# Reading an antibody interface with LSM6A

The seed plant Sm-like protein LSM6A poses a mixed chemical problem: its strands expose aromatic rings beside acidic side chains and backbone groups. A binder has to cover the oily patches without stranding their polar neighbours.

Target sequence: MSGVEEKVSGTTKTPADFLKSIRGRPVVVKLNSGVDYRGTLTCLDGYMNIAMEQTEEYVNGQLKNKYGDAFIRGNNVLYISTVNMTVADGA

Starting antibody Fv: VH: EVQLVESGGGLVKPGGSLRLSCAASGFTFSSKIMSWVRQTPEKRLEWVATINAGGGITYFPDSVQGRFTISRDNAKNSLYLQMNSLRAEDTAVYYCARVNPRLSLYAFDSWGQGTTVTVSS VL: DIVMTQTPLSLSVTPGQPASISCKSSQSLDDEILGALLNWYLQKPGQSPQLLIYLASKRFSGVPDRFSGSGSGTDFTLKISRVEAEDVGVYYCLQFRSESLTFGGGTKVEIK

Computed backbone of the complex, before any changes:
Amino acid sequence: MSGVEEKVSGTTKTPADFLKSIRGRPVVVKLNSGVDYRGTLTCLDGYMNIAMEQTEEYVNGQLKNKYGDAFIRGNNVLYISTVNMTVADGA
Amino acid sequence: EVQLVESGGGLVKPGGSLRLSCAASGFTFSSKIMSWVRQTPEKRLEWVATINAGGGITYFPDSVQGRFTISRDNAKNSLYLQMNSLRAEDTAVYYCARVNPRLSLYAFDSWGQGTTVTVSS
Amino acid sequence: DIVMTQTPLSLSVTPGQPASISCKSSQSLDDEILGALLNWYLQKPGQSPQLLIYLASKRFSGVPDRFSGSGSGTDFTLKISRVEAEDVGVYYCLQFRSESLTFGGGTKVEIK
Repeated sequence: MSGVEEKVSGTTKTPADFLKSIRGRPVVVKLNSGVDYRGTLTCLDGYMNIAMEQTEEYVNGQLKNKYGDAFIRGNNVLYISTVNMTVADGA
Repeated sequence: EVQLVESGGGLVKPGGSLRLSCAASGFTFSSKIMSWVRQTPEKRLEWVATINAGGGITYFPDSVQGRFTISRDNAKNSLYLQMNSLRAEDTAVYYCARVNPRLSLYAFDSWGQGTTVTVSS
Repeated sequence: DIVMTQTPLSLSVTPGQPASISCKSSQSLDDEILGALLNWYLQKPGQSPQLLIYLASKRFSGVPDRFSGSGSGTDFTLKISRVEAEDVGVYYCLQFRSESLTFGGGTKVEIK
């Protein structure tokens, strides 16, 4: 295992520092609707506008759709977190 | 080589409808975010619509919200714009464009040649 | 909507001389994470637009290094250090700070 520095387990100084550190990582984006999108974060801005790739849509813990690239407006985003969880954490 | 070819433009009366198509090749269309951008006779560029790769999430400016629908058929590598309740200000050359989110949230890194829509009585 | 104002409307340049194009926004385009949320496009005569610069200052693949972008807040500049014949066309800035994307009105660059 070469070169893995996981900022998920460490503390960052600001929310912006955290968001910069997770670009390119697997993430879960929770929408205000309760829907989860899981995929690789490609880009985000400070208003939580989010672009992802290899995106999967989950509703009530069940995979409903698979997408490629997805763009999600920040006003629909409740939170973003890194996917360092086991299946039990995500269920 | 990435290619985007729009079609379906024409002359239509105010209040009418028109459906534009964009045929894509040279990339994995089904995995890419796509947009429509139009160019008015005054040469202004206006963003019209964006659709996620899966087709279930779409975005529009207020000027076309409720009148235009963007859709895609990933099996046919095709992007569509359904335009209803057309107005004179919708007269433009309509381009389809590919979004590259690895560059920025809205980097249009490939554009078609455009199809012309004229709304005139 | 964020209003984007480009100046000049047109610019006539002797080959080999520099050109400078201004884009001003009605609101700040600065973002704490990405920097400035502004792209530049060139539409050559008879062609569709093409991406030149993204995030105010980053050159897209294949764009010559004579093109450079700069600026922050509400004031942005695209410079061409030595204009060549192939650089003629209309240059557009695009902001994506807001949900309604808006372009500047364009600056036509010509060779005299």

Every structure and binding outcome here comes from computer prediction rather than laboratory measurement. Numbering is sequential along each chain, and antibody residues are marked heavy or light. Each round starts from the parent sequence, the best design so far.

## Around target Asp45 and Phe71

Q: In round 1, what is the expected binding outcome of light L34H with light R97T?

A: Probably greatly diminished binding. In the parent sequence, light Leu34 rests against target Cys43, Leu44 and Asp45, while light Arg97 forms a salt bridge with target Asp45 and touches Tyr47. The variant cannot be placed reliably. Losing nonpolar cover and a charge partner could explain this, but neither change can be singled out.

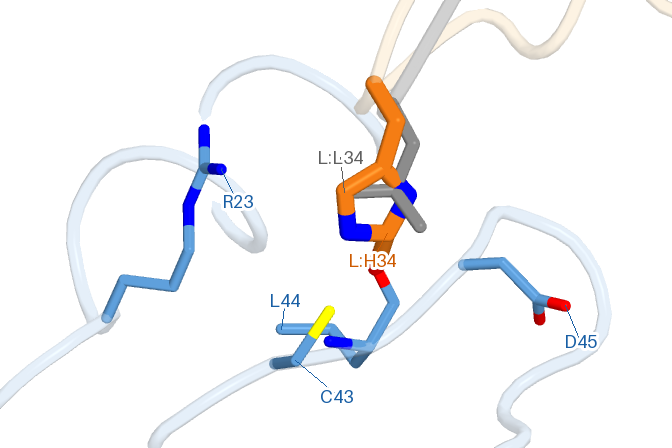
Light L34H is shown with the old side chain gray, the new one orange, and target Arg23, Cys43, Leu44 and Asp45 blue. Dashes in these pictures mark polar contacts in a single prediction; the description keeps to bonds found in a majority of the models.

Q: True or false: heavy S30A with heavy Y59W is predicted to outperform the parent sequence.

A: False, it is predicted to underperform. Heavy Ala30 only grazes target Gly68. Heavy Trp59 still covers target Phe71 and Arg73 but lacks the tyrosine's hydrogen bonds to their backbone, and light Glu99 loses its bond to target Arg73. The larger ring may fit poorly, though it is not tested alone.

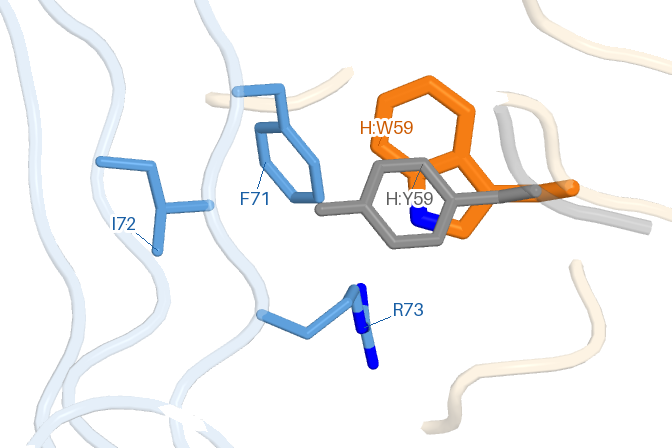
Heavy Y59W is shown beside target Phe71, Ile72 and Arg73.

Q: Rank heavy I33Q against the parent sequence: which is modelled to bind more strongly?

A: The parent sequence is predicted to be stronger. Heavy Ile33 lies across target Asp69, Ala70 and Phe71, whereas glutamine hardly engages them, and heavy Asn52 loses its hold on the same strand. This patch seems to prefer a branched, nonpolar partner.

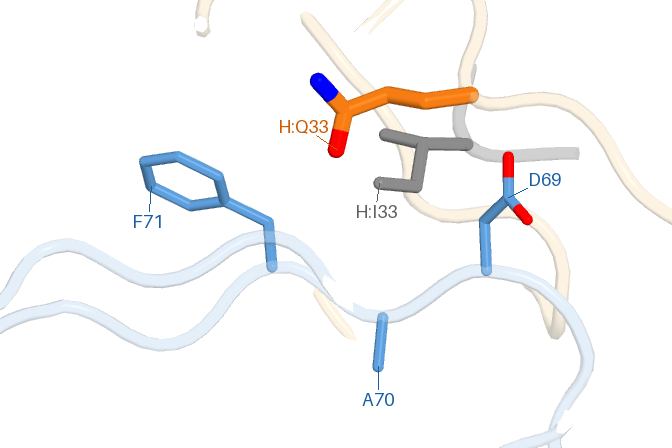
Heavy I33Q is shown against target Asp69, Ala70 and Phe71.

Q: Is predicted binding gained or reduced with heavy S31A?

A: Neither; it is computed to be about unchanged, and serine stays. Heavy residue 31 bonds to target Asp69 backbone to backbone, which alanine also manages, so the hydroxyl appears dispensable.

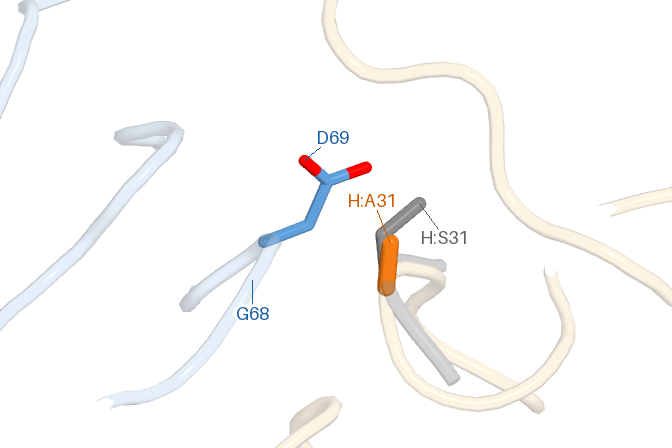
Heavy S31A is shown near target Gly68 and Asp69.

## Heavy CDR3 and its neighbours

Q: Is heavy S30N with heavy P101S an upgrade?

A: No, more of a predicted sidegrade, and it is not kept. Heavy residue 30 has no lasting contact either way. Heavy Ser101 trades proline's contacts with target Ala51 and Asp69 for a backbone hydrogen bond to target Thr42, perhaps an even exchange.

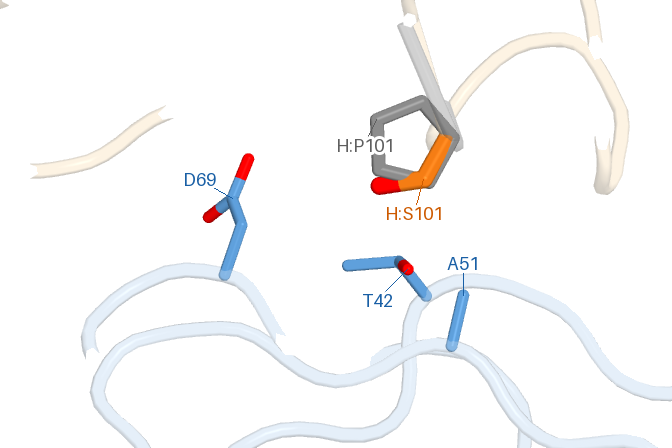
Heavy P101S is shown with target Thr42, Ala51 and Asp69.

Q: With heavy Y106F, is modelled binding tightened or loosened?

A: Tightened, by the look of the prediction, and the change joins the parent sequence. Both rings meet target Phe71, but heavy Leu105 now also reaches target Ile50. Removing the hydroxyl may let the loop settle against a nonpolar surface.

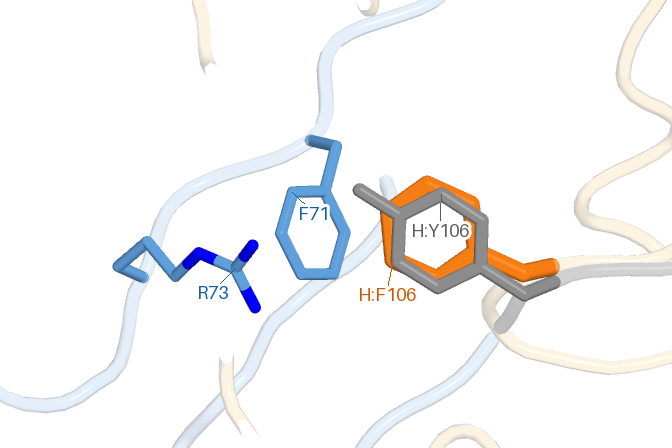
Heavy Y106F is shown beside target Phe71 and Arg73.

Q: In round 7, what is the expected binding outcome of heavy Y59F?

A: Probably unchanged binding, so the parent sequence stands. Phenylalanine gives up the hydrogen bonds to the backbone of target Phe71 and Arg73 but still lies against both. The ring seems to matter most, which suggests that losing those bonds does not alone explain round 2.

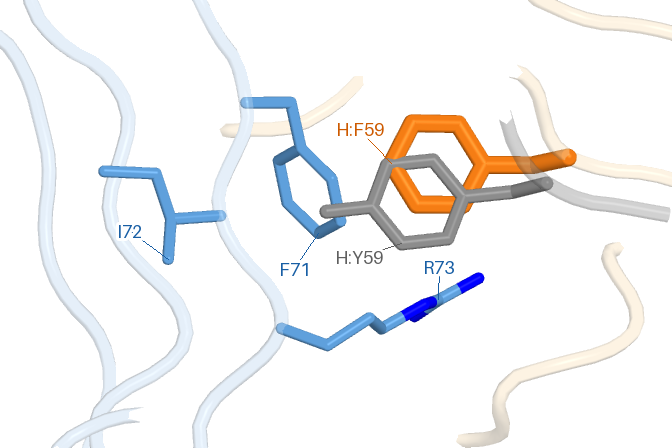
Heavy Y59F is shown with target Phe71, Ile72 and Arg73.

Q: True or false: heavy Y59F with heavy P101I is predicted to outperform the parent sequence.

A: True, it is predicted to do better, and both changes are carried forward. Heavy Ile101 keeps the backbone bond to target Thr42 and the contact with Asp69 that proline makes in this parent, and adds packing against target Thr42, Ala51 and Met52. Heavy Lys32 gains a salt bridge to target Asp69. Since heavy Y59F alone is neutral, isoleucine's fuller fit is the likelier cause.

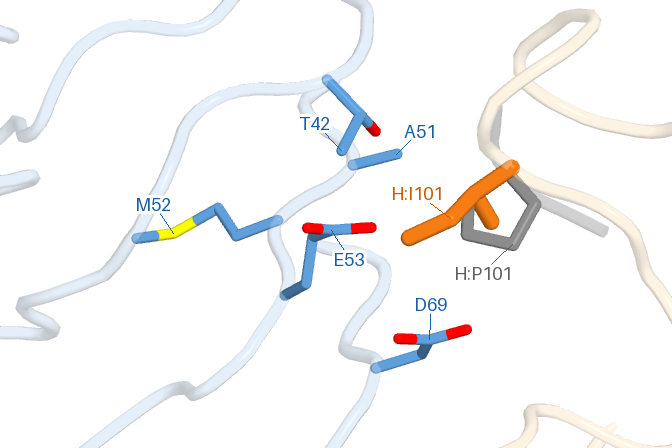
Heavy P101I is shown among target Thr42, Ala51, Met52, Glu53 and Asp69.

## The CDR1 loops and heavy CDR2

Q: Rank light D31T against the parent sequence: which is expected to bind more strongly?

A: The parent sequence, by a wide predicted margin. Light Asp31 sits near the like charge of target Asp45, yet hydrogen bonds to the backbone of target Gly46. Threonine removes the repulsion and touches target Tyr47, but loses that bond. Heavy Ile101 and Arg102 also lose their backbone bonds to the target, so the aspartate may help position the whole antibody.

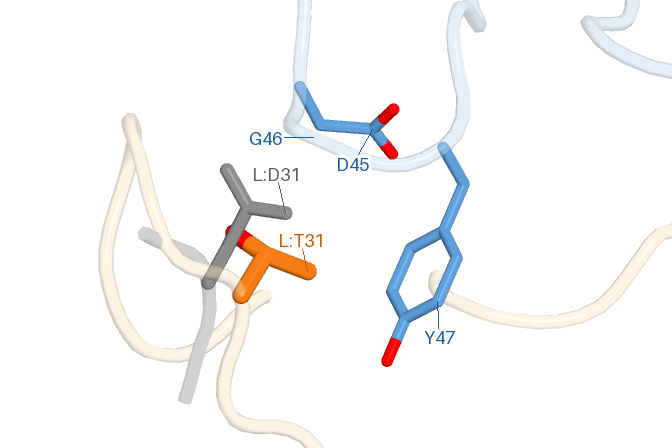
Light D31T is shown near target Asp45, Gly46 and Tyr47.

Q: Is predicted binding gained or reduced with heavy S31R and heavy N52T?

A: Sharply reduced, in the prediction. Heavy Arg31 keeps its backbone bond, but heavy Lys32 loses its salt bridge. Heavy Thr52 lacks asparagine's contact with target Ala70 and its bond to the backbone of target Phe71, plausibly through shorter reach. Either change could contribute.

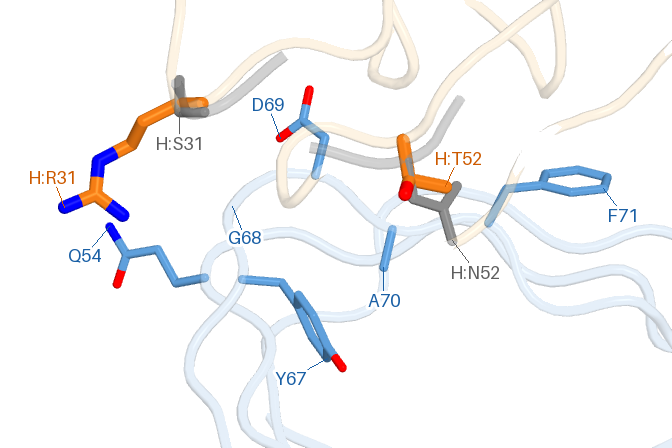
Heavy S31R and N52T are shown along target Tyr67 through Phe71.

Q: Is heavy G54V an upgrade?

A: No, it is computed to be a sidegrade, and glycine stays. Valine turns a glancing contact with target Tyr67 into real packing, while light Leu34 slips off target Cys43. The added surface may be too small to matter.

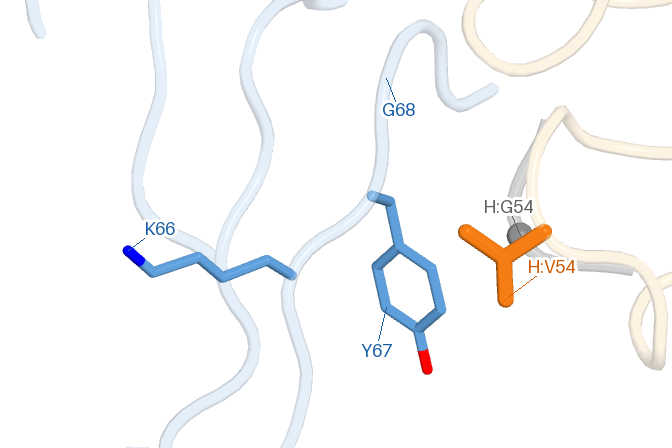
Heavy G54V is shown beside target Lys66, Tyr67 and Gly68.

## Across the target's sheet and adjoining loops

Q: With heavy L105M, is modelled binding tightened or loosened?

A: Loosened, going by the prediction. Heavy Leu105 nestles among target Cys43, Asp45, Asn49, Ile50 and Phe71. Methionine also reaches target Leu44 and Ala51, but heavy Ile101 and Arg102 lose their backbone bonds to target Thr42 and Arg23. The longer chain may gain contact at the cost of shifting its loop.

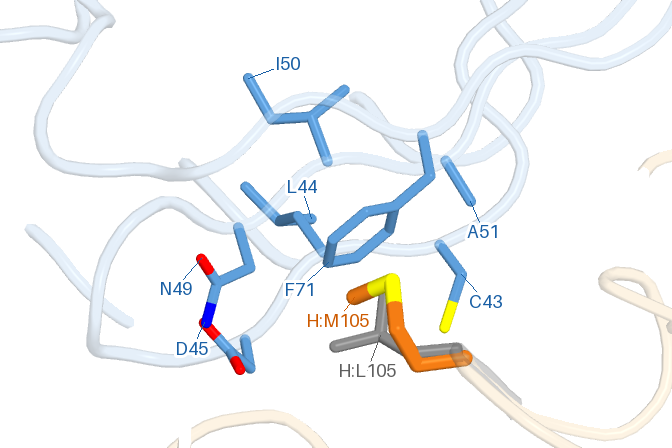
Heavy L105M is shown among target Cys43, Leu44, Asp45, Ala51 and Phe71.

Q: In round 13, what is the expected binding outcome of light R97F?

A: Probably diminished binding. Both side chains touch target Tyr47, while heavy Arg102 loses its bond to target Arg23. Light Arg97 shows no salt bridge in this parent, but its charge may still suit the region around target Asp45.

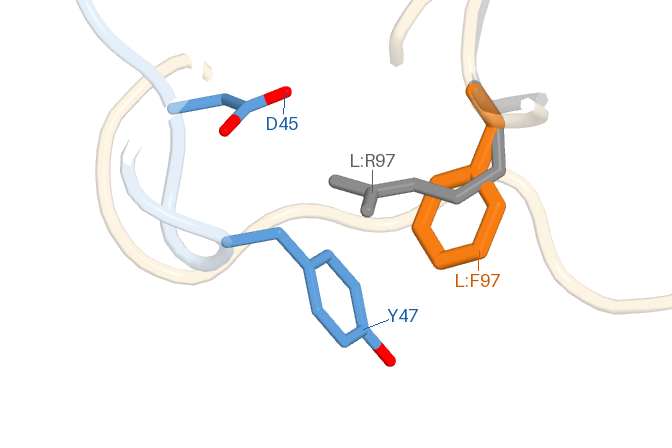
Light R97F is shown with target Asp45 and Tyr47.

Q: True or false: heavy N52Y with heavy L105I is predicted to outperform the parent sequence.

A: False, it is predicted to fall far short. No dependable bound arrangement emerges, so there are no new contacts to read. Tyrosine may crowd the spot where heavy Asn52 bonds to target Phe71, and isoleucine's branching may misfit leucine's niche, but the effects cannot be separated.

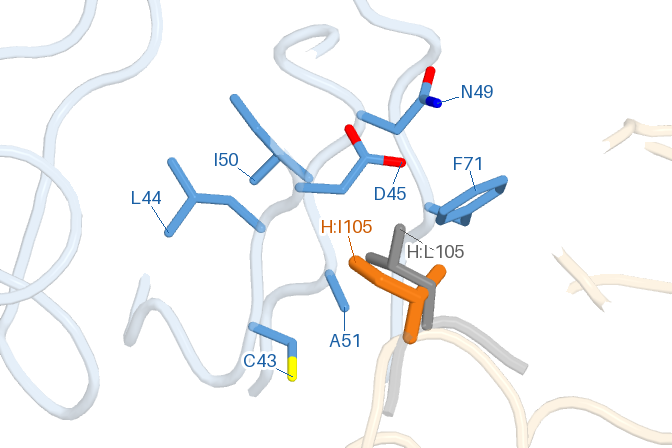
Heavy L105I is shown with target Cys43, Asp45, Asn49, Ile50 and Phe71.

Q: Rank heavy A53T with heavy R102Q against the parent sequence: which is modelled to bind more strongly?

A: The parent sequence is computed to be stronger. Heavy Thr53 still bonds to target Asp69 but leaves Gly68. Heavy Gln102 hydrogen bonds to target Glu53 and Asp69, replacing arginine's salt bridge to Glu53 and backbone bond to target Arg23. The lost charge pair is a plausible cause, though not isolated.

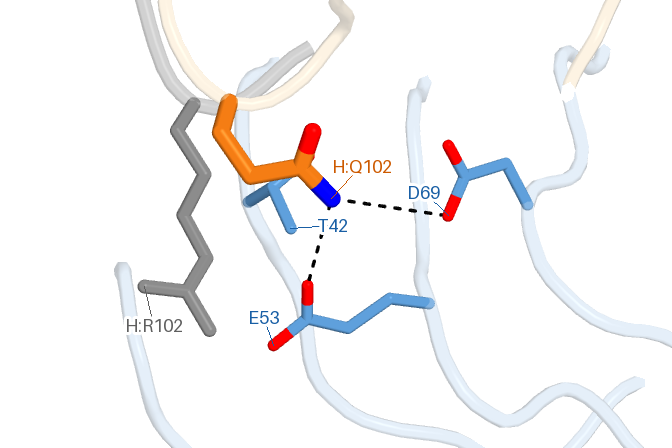
Heavy R102Q is shown near target Thr42, Glu53 and Asp69.

Q: Is predicted binding gained or reduced with light R97I?

A: Reduced, as modelled. Contact with target Tyr47 survives, light Glu99 gains a salt bridge to target Arg73, and light Leu34 leaves target Cys43. These contacts explain little, but another uncharged replacement faring worse suggests that arginine's charge matters.

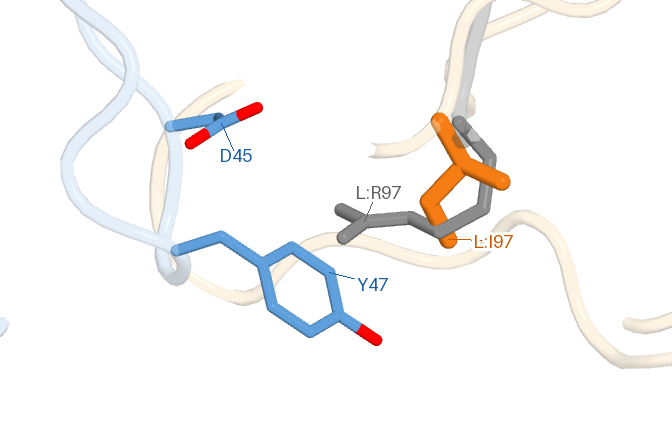
Light R97I is shown beside target Asp45 and Tyr47.

Q: Is heavy S31R with heavy L105Y an upgrade?

A: No, a predicted downgrade. Heavy Arg31 again keeps its backbone bond. Heavy Tyr105 adds a hydrogen bond to target Asp45 but leaves Ile50, and heavy Ile101 loses its bond to target Thr42. This echoes the possible loop shift with methionine, although arginine may share the blame.

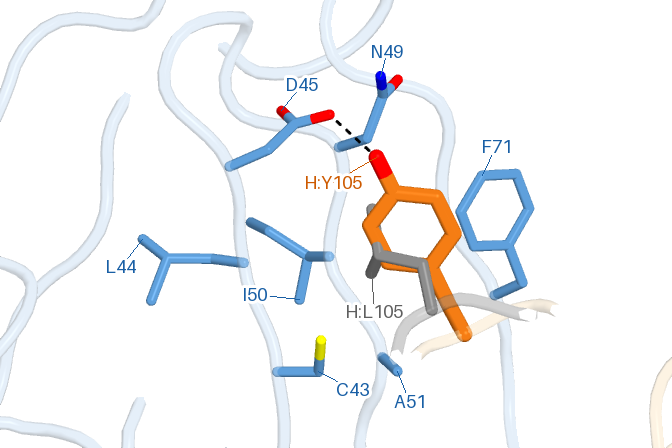
Heavy L105Y is shown among target Cys43, Asp45, Asn49, Ile50 and Phe71.

Q: With heavy G54W and heavy G55N, is modelled binding tightened or loosened?

A: Tightened, according to the prediction, and both changes are kept. Where glycine only brushes target Tyr67, heavy Trp54 spreads over target Tyr37, Tyr67 and Ala70, a span valine does not achieve. Heavy Asn55 makes no stable contact. The broad ring is an appealing explanation, but asparagine could also shape the loop.

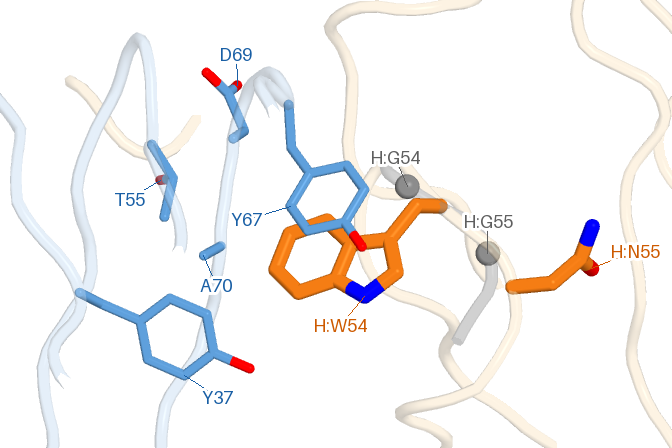
Heavy G54W and G55N are shown with target Tyr37, Tyr67 and Ala70.

## The whole interface

The best design carries heavy G54W, G55N, Y59F, P101I and Y106F with an unchanged light chain, and is predicted to bind far better than the start.

Final sequence: VH: EVQLVESGGGLVKPGGSLRLSCAASGFTFSSKIMSWVRQTPEKRLEWVATINAWNGITFFPDSVQGRFTISRDNAKNSLYLQMNSLRAEDTAVYYCARVNIRLSLFAFDSWGQGTTVTVSS VL: DIVMTQTPLSLSVTPGQPASISCKSSQSLDDEILGALLNWYLQKPGQSPQLLIYLASKRFSGVPDRFSGSGSGTDFTLKISRVEAEDVGVYYCLQFRSESLTFGGGTKVEIK

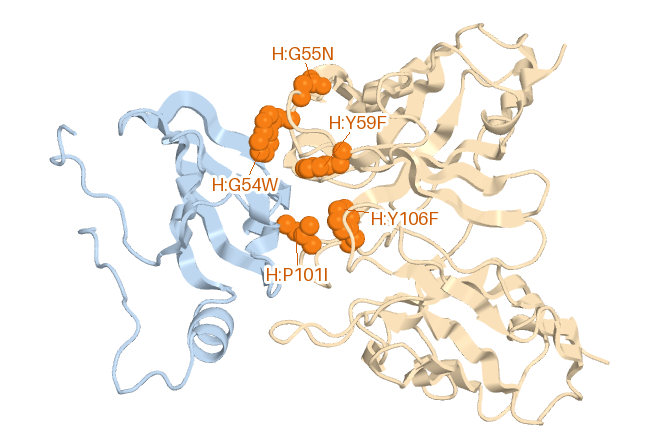
The final complex is shown with the target pale blue, the binder pale orange and the changed side chains as orange spheres.

The predictions favor nonpolar side chains fitted to the target's strands: heavy Ile33, Leu105 and Phe106 around target Phe71, and heavy Ile101 over target Ala51. Tyrosine or phenylalanine serves at heavy 59, and heavy Trp54, paired with Asn55, suits the patch at target Tyr37 and Tyr67.

They also favor keeping the polar partners: light Asp31 for the backbone of target Gly46, light Arg97 near target Asp45 and, on the weaker evidence of paired changes, heavy Asn52 for the backbone of target Phe71 and heavy Arg102 for target Glu53. They argue against glutamine at heavy 33, uncharged residues at light 97, and longer or bulkier side chains at heavy 105, where new contacts come with lost backbone bonds nearby.